Q: The target is bacterial thioredoxin, with this sequence: MNEPININEASFERAVIQSPIPVLVDFWAPWCGPCKMIGPVLEEIAKEGDGRYRVTKVNVDDDPALQQRFEIRGVPTLLFFSGGQLRDQIVGAAAKKVIVEKLENLLASAASSAAPL

The starting design is a 74-residue minibinder: GNGPSYIEFTHEFEVDGETFTVVNAIDEDEDEVVFVFHIRTKKGRKYEITVVARAERGRISKVYTKKIERLDDQ

Computed backbone of the complex, before any changes:
């Protein structure tokens, strides 16, 4: 299934913090029109990533704990994790190219850190 | 330091006495991009926010809030 993965507080540590690959977390709400506009973009990114990075979604209306933890006040908000750490963010809808490039930068940084020698 | 193909910006605005921050980016090949997103204030009110970012020669030249519209969510 080449789709973003719905997560919540119970699954966040395993799916995001403990992930061996970069993770994009889309904080969204059912009442948010702009959130729906990036839905197809996130599906493409998940498919094209082919296991190199993970795309996840958190419904802020169903998960006040994660909303409070990350102080999410605007939707959509995209958080970028690598190595269990928050590395980057975007508030608002964004172009696919921008989102993909941020994910690829995290992959490149991880490869550079793991370089031999 | 690295030179990505996008230009990042930060923009602040105020709604219901609260300060909100936009953090986003535009493709370096574009002159202007419109960003639409929604917020919920501590009072529980929801708004649609429209922000415009303009770039010239690889740099942000202007960022401003174009619209703040309250959403009716009775």
């Amino acid at each position: 299934m080449n789709e973003p993965i719905n997560i919540n507080e119970a699954s966040f540590e395993r799916a995001v913090i403990q992930s061996p690959i970069p993770v994009l977390v889309d904080f969204w709400a059912p009442w948010c029109g702009p959130c729906k506009m990036i839905g197809p973009v996130l599906e493409e990114i998940a498919k094209e990533g082919d296991g190199r990075y993970r795309v996840t979604k958190v419904n802020v209306d169903d998960d006040p704990a994660l909303q409070q933890r990350f102080e999410i006040r605007g939707v959509p908000t995209l958080l970028f994790f690598s190595g269990g750490q928050l590395r980057d963010q975007i508030v608002g809808a964004a172009a696919k190219k921008v989102i993909v490039e941020k994910l690829e930068n995290l992959l490149a940084s991880a490869a550079s850190s793991a370089a031999p020698l | 330091g690295n030179g990505p193909s996008y230009i990042e910006f930060t923009h602040e605005f105020e709604v219901d006495g609260e300060t909100f921050t936009v953090v986003n980016a535009i493709d370096e090949d574009e002159d202007e991009v419109v960003f639409v997103f929604h917020i919920r204030t501590k009072k529980g009110r929801k708004y649609e926010i429209t922000v415009v970012a303009r770039a010239e020669r690889g740099r942000i030249s202007k960022v401003y809030t174009k619209k703040i519209e309250r959403l009716d969510d009775q």

Where do they meet?

A: The site spans the target's W31, C32 and P34, its loops at R73 to P76 and G92 to A94, its strand from D88 to V91, and a helix carrying K97, V98, E101 and K102. The binder lays its strands against this surface, making backbone hydrogen bonds to target V75 and V91. Every structure and binding effect here is computed, not measured.

Q: Trial 1 makes the binder replacements V23K and H38A. In strand 2, V23 rests on target Q89 and pairs backbones with V91. In strand 3, H38 lies against target W31, C32 and P34 and pairs with V75. Does the variant hold on more tightly?

A: Seemingly yes, by prediction, so it becomes the incumbent, the design that later trials build on and must beat. Both backbone pairings survive, K23 forms a salt bridge with target D88, and A38 still touches W31 and C32. Binder V22 now meets target V91 and binder V36 pairs with A93, though binder T19 loses its bond to R73. A smaller residue 38 may let the strands settle closer, but either replacement could be responsible.

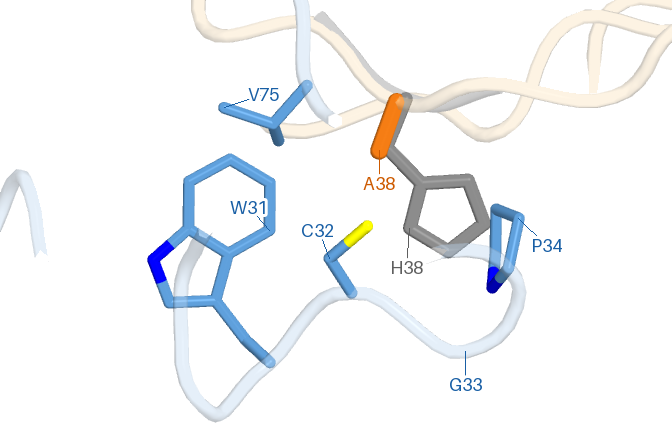
H38A beside target W31, C32, P34 and V75, with the old side chain gray, the new one orange and the target's residues blue. Throughout, dashed lines are the polar contacts of just the one model drawn; the text goes by what most predictions agree on, which may be fewer bonds.

Q: Trial 2 is Y6H, in strand 1, where the tyrosine leans on target V98, E101 and K102. Is affinity enhanced over the incumbent?

A: No, predicted affinity is diminished, and Y6 stays. Histidine touches V98 and hydrogen-bonds to E101 but no longer reaches K102. The larger ring probably covers this helix better, at least in this incumbent.

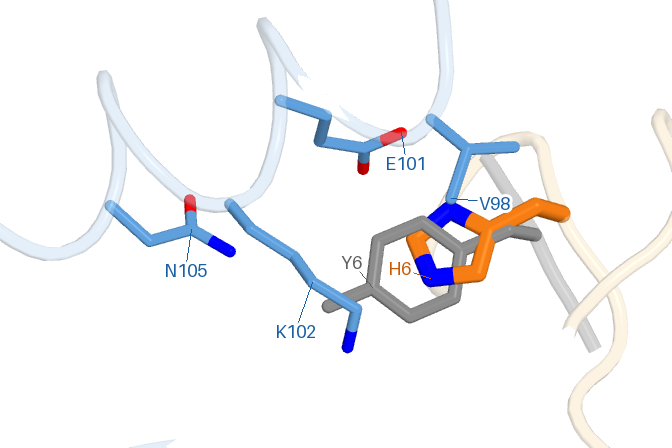
Y6H beside target V98, E101, K102 and N105.

Q: Trial 3 pairs F20Y with E28L. F20, in strand 2, rests against target R73, while the loop residue E28 has no lasting target contact. Which direction does binding move?

A: Nowhere; the prediction stays flat and the incumbent stands. Y20 lies on R73 too, and L28 stays unengaged. Either ring seems to suit the arginine.

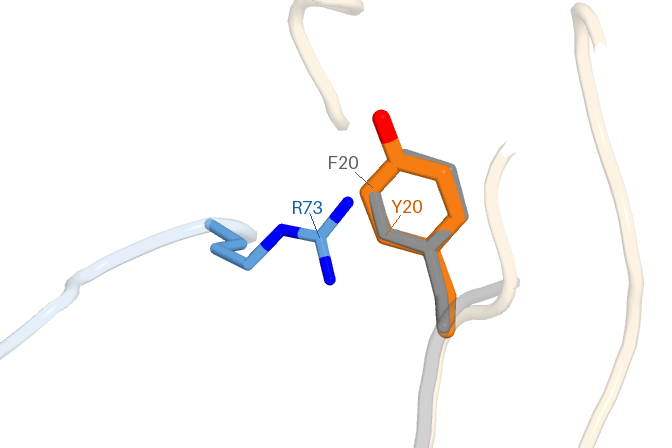
F20Y next to target R73.

Q: Trial 4 combines F20L, removing that ring, with D29F, at a loop aspartate salt-bridged to target K97. Does this raise, lower or preserve binding?

A: It is predicted to preserve it, and neither replacement is kept. L20 only grazes R73, as F29 does K97, which suggests that the ring and the salt bridge are both dispensable.

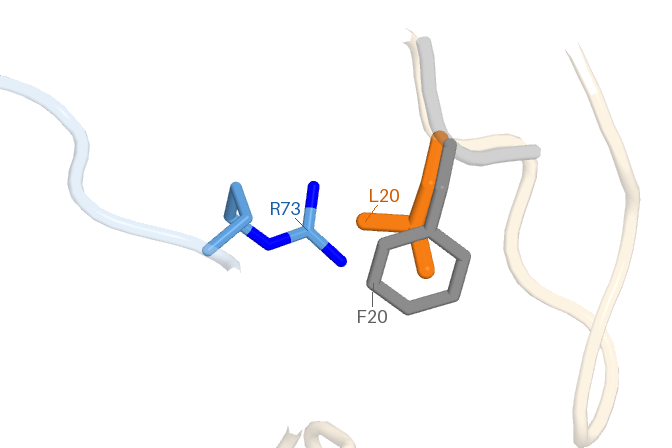
F20L next to target R73.

Q: Trial 5 is R40T, in strand 3. The arginine lies against target W31 and forms a salt bridge with D61. What's the binding outcome?

A: No meaningful shift is predicted, so R40 remains. Threonine gives up both contacts but pairs backbones with target R73, and binder L71 now meets W31. These gains may offset the losses, which include binder V36's bond to A93.

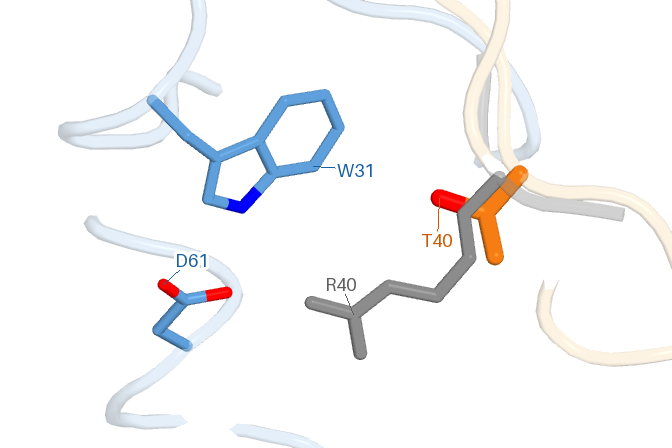
R40T with target W31 and D61.

Q: Trial 6 makes S5D, K23Q and A38H. The loop residue S5 hydrogen-bonds to target E101, K23 bridges to D88, and A38 touches W31 and C32. Would you estimate that this improves, impairs or maintains binding?

A: It likely impairs it, going by the prediction, and the incumbent stays. D5 puts a negative charge beside E101, Q23 lacks the salt bridge, and H38 reaches target P34 again while binder V22 leaves V91. Charge repulsion and bulk at 38 are plausible causes, but neither is isolated.

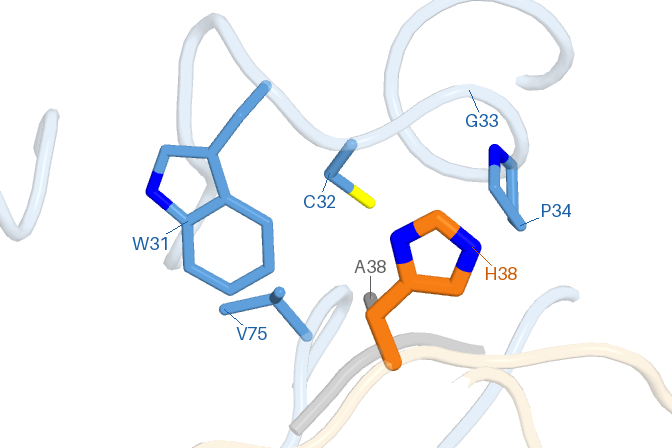
A38H among target W31, C32, P34 and V75.

Q: Trial 7 is F35V, in strand 3, where the phenylalanine only brushes target A93. Does this variant grip more tightly?

A: Seemingly yes; its modelled grip tightens, and it becomes the incumbent. V35 sits against target G92, although binder N24 loses touch with I90. Glycine leaves the target's backbone exposed, and a short, branched residue that favors strands probably fits there more easily than a large ring.

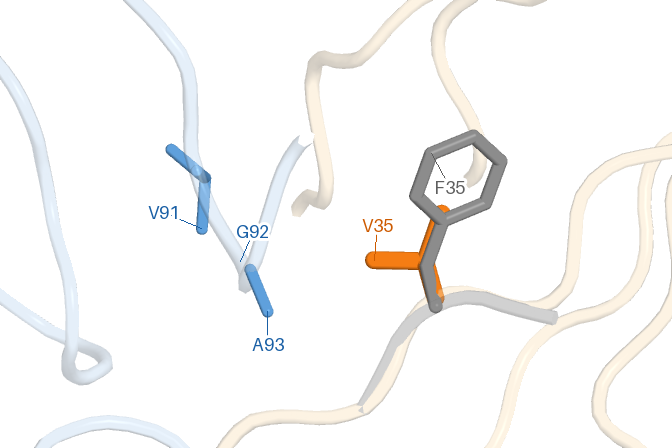
F35V beside target V91, G92 and A93.

Q: Trial 8 combines F37L and A38M in strand 3. F37 presses on target V91 and G92, and A38 on W31 and C32. Is affinity enhanced?

A: No, computed affinity is comparable, and neither is adopted. L37 lightly touches target P34, V75, V91 and G92, while M38 adds contact with P34. Both replacements could be neutral, or their effects could cancel.

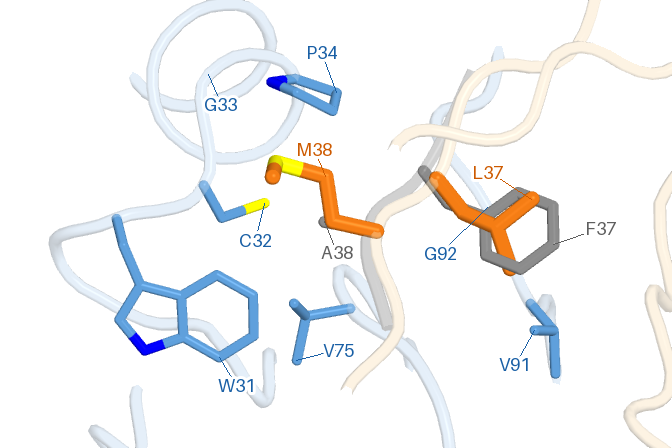
A38M and F37L with target W31, C32, P34, V75, V91 and G92.

Q: Trial 9 makes T19D, K23V and K46T. In this incumbent, T19 grazes target R73, K23 rests on Q89 and pairs with V91, and K46, in strand 4, touches W31. Which way does binding move?

A: It stays level in the prediction, leaving the incumbent in place. D19 still grazes R73, V23 keeps the backbone pairing, and T46 still meets W31. At 23, the backbone may matter more than the charge.

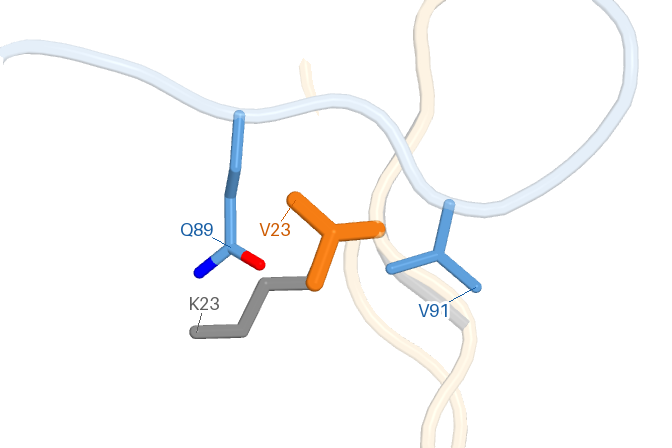
K23V beside target Q89 and V91.

Q: Trial 10 joins S5D with N24V. S5 hydrogen-bonds to target E101, and N24, in strand 2, to the backbone of target V91 and A93. Is binding raised, lowered or preserved?

A: Lowered, as modelled, so both are dropped. D5 touches target K97 but trades its hydrogen bonds for a like charge near E101. V24 has no amide to offer the target's backbone and only skims V91. Either loss could explain the result.

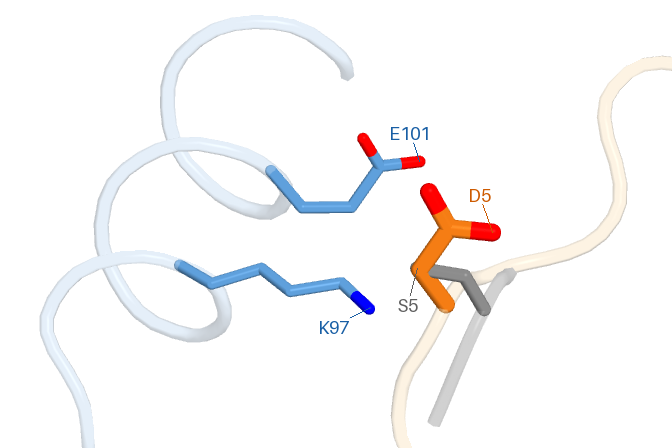
S5D with target K97 and E101.

Q: Trial 11 makes F20Y, V36A and F37L. F20 lies on target R73, V36 touches P34 and pairs with A93, and F37 presses on V91 and G92. What's the outcome for binding?

A: A predicted improvement, and all three enter the incumbent. Y20 and A36 keep the old contacts, while L37 lightly touches target P34, G74, V75, P76, V91 and G92. Binder N24 gains a hydrogen bond to G92, binder K23 settles on V91, and binder E48 meets P34. Leucine may let its neighbors seat better, though this trial cannot assign the credit.

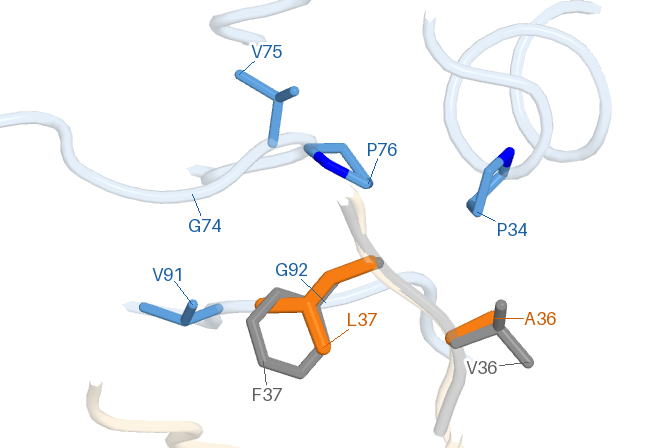
F37L and V36A among target P34, G74, V75, P76, V91 and G92.

Q: Trial 12 makes K23L, L37F and R40V. K23 hydrogen-bonds to target Q89 and V91, L37 has those light contacts, and R40 engages W31 and D61. Does the variant hold on more tightly?

A: Seemingly not; its predicted grip loosens greatly, and the incumbent stays. No reliable bound arrangement emerges, so contacts cannot explain the drop or single out a replacement.

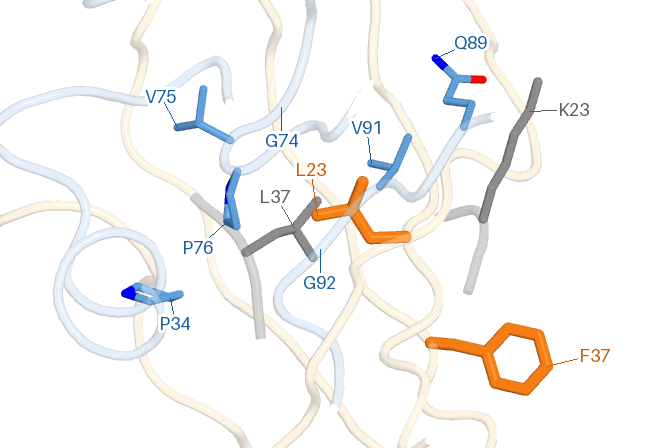
K23L and L37F, laid onto the earlier design's pose, with target P34, V75, Q89, V91 and G92.

Q: Trial 13 pairs E18K with L37Q. E18, in strand 2, forms a salt bridge with target R73, and L37 skims the surface around V75 and V91. Is affinity enhanced over the incumbent?

A: No, it is predicted to be comparable, and neither is kept. K18 loses the bridge, while Q37 brushes the same residues as leucine. Size and shape may count for more than hydrophobicity at 37.

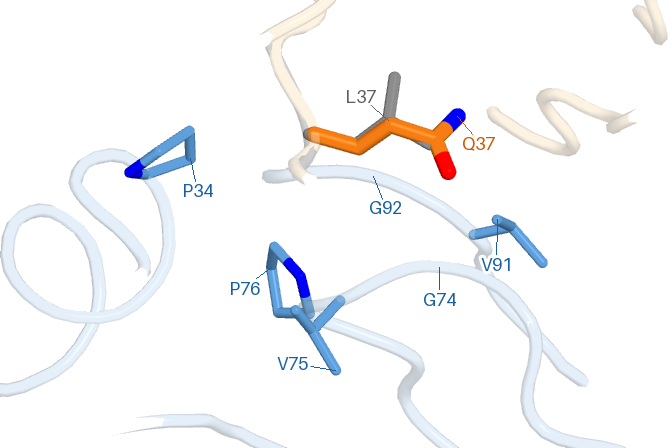
L37Q among target P34, G74, V75, P76, V91 and G92.

Q: Trial 14 makes Y6H, D27S and K46Q. Y6 covers target V98, E101 and K102, D27 in strand 2 bridges to K97, and K46 touches W31. Which direction does binding move?

A: Nowhere, as computed, so the incumbent is unchanged. H6 hydrogen-bonds to E101, S27 only grazes K97 and V98, and Q46 stays on W31. The contacts do not explain why the penalty of Y6H alone is absent here.

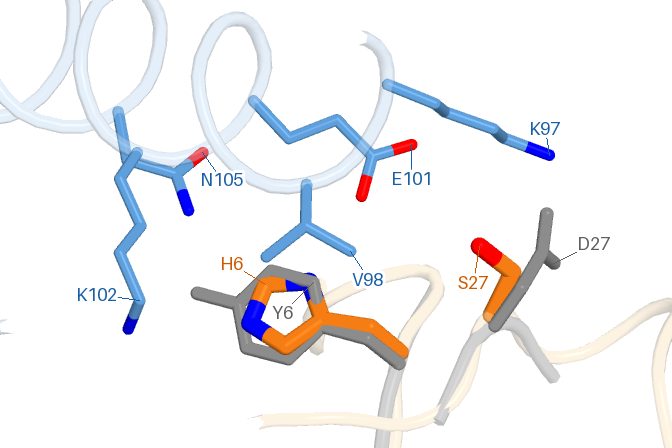
Y6H and D27S beside target K97, V98, E101 and K102.

Q: Trial 15 makes A38Y, R45K and E48Q. A38 sits on target W31 and C32. In strand 4, R45 has no persistent target contact and E48 touches P34. Does this raise, lower or preserve binding?

A: It lowers predicted binding, and none is carried forward. Y38 adds contact with P34, while K45 and Q48 make no stable contact. The ring may be too bulky beside the backbone pairing with target V75, though E48Q could contribute.

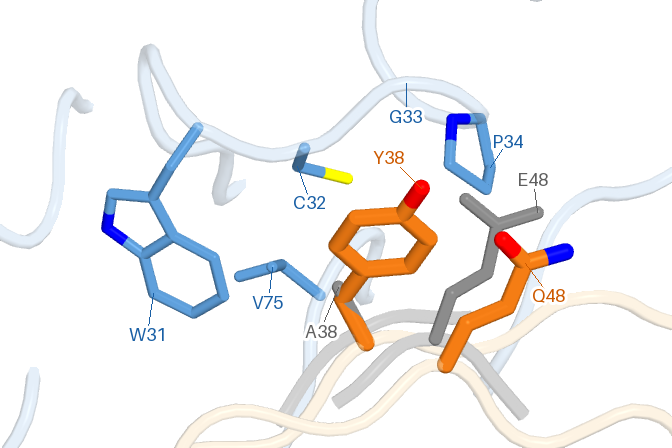
A38Y and E48Q with target W31, C32, P34 and V75.

Q: Trial 16 is E48P alone, replacing the glutamate that touches target P34. What's the binding outcome?

A: A predicted reduction, so E48 stays. P48 does not engage the target, and binder K23 no longer nestles against V91. Proline lacks a backbone NH and fits strands poorly, so it may distort the binder's sheet.

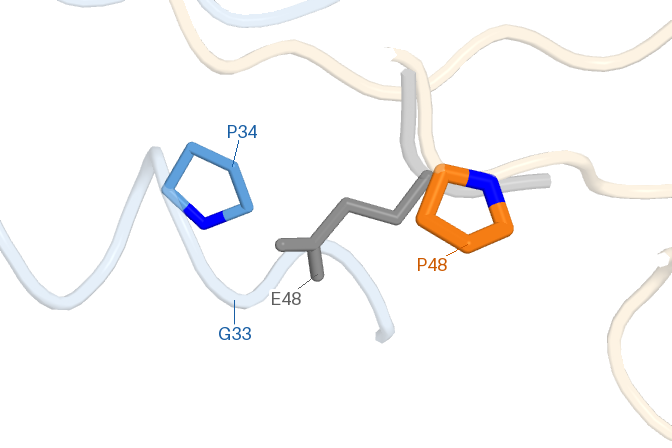
E48P near target G33 and P34.

Q: Trial 17 makes G3E, Y20F and A36V. The loop residue G3 grazes target E101, Y20 lies on R73, and A36 touches P34 and pairs with A93. Do you expect this to improve, impair or maintain binding?

A: It is expected to maintain it, and the incumbent stands. All three positions keep their contacts. Binder E48 leaves P34 at no evident cost, supporting a backbone explanation for E48P. Since reverting 20 and 36 is tolerated, F37L looks like the main contributor in trial 11.

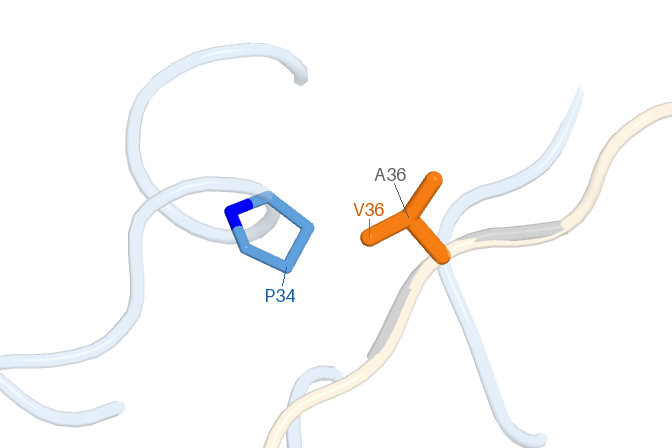
A36V next to target P34.

Q: Trial 18 combines L37F and A38T. L37 skims the surface around target V75 and V91, and A38 touches W31 and C32. Does the variant grip more tightly?

A: Seemingly not; its modelled grip loosens, and both are dropped. F37 presses on V91 and G92, while T38 adds contact with P34 and a hydrogen bond to V75's backbone. However, binder N24 loses its bond to G92 and binder K23 its packing against V91. Added bulk may hold strand 2 away, though the two replacements are not separated.

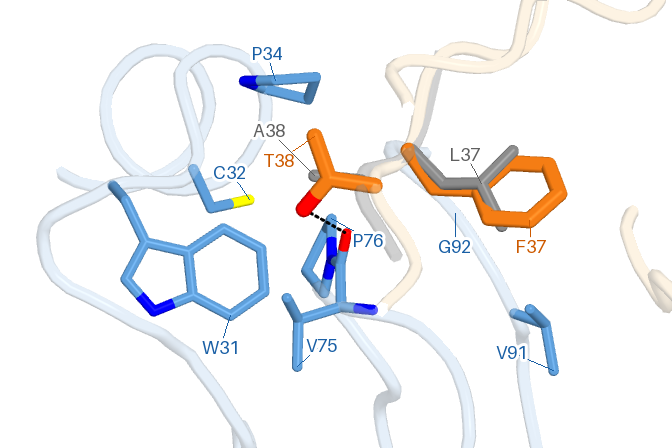
A38T and L37F with target W31, C32, P34, V75, V91 and G92.

Q: Which design ranks highest overall?

A: The trial 11 variant, carrying F20Y, V23K, F35V, V36A, F37L and H38A. It is predicted to bind far better than the start, with a confidently modelled interface. Its sequence is: GNGPSYIEFTHEFEVDGETYTVKNAIDEDEDEVVVALAIRTKKGRKYEITVVARAERGRISKVYTKKIERLDDQ

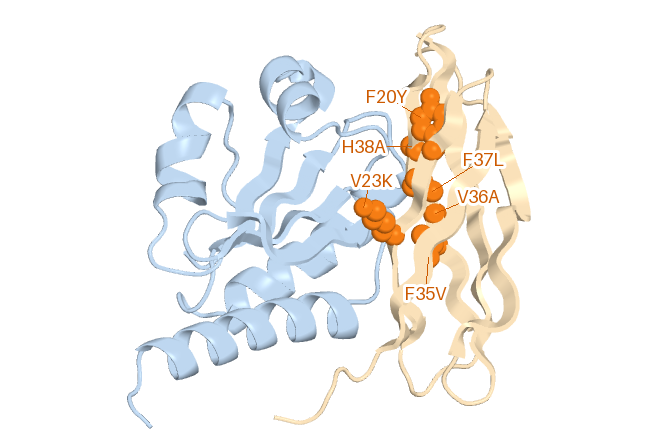
The whole final complex, with the target pale blue, the binder pale orange and side chains that differ from the start as orange spheres.

Q: What does this target want from a binder?

A: The predictions favor close backbone pairing, with binder positions 23, 36 and 38 bonded to target V91, A93 and V75, and binder N24's amide reaching the backbone from V91 to A93. Along strand 3 they favor modest side chains: valine at 35, alanine or valine at 36, leucine or glutamine at 37, and alanine at 38, with methionine possibly tolerated. Of these, only valine at 35 shows its benefit in isolation.

Against the target's helix, they favor serine at 5 and, less consistently, tyrosine at 6. Position 20 is permissive, and the salt bridges from binder 18, 27, 29 and 40 each appear expendable.

They disfavor proline at 48 and phenylalanine at 35. On the weaker evidence of combined replacements, they also disfavor rings at 37 or 38 and an aspartate at 5, beside target E101.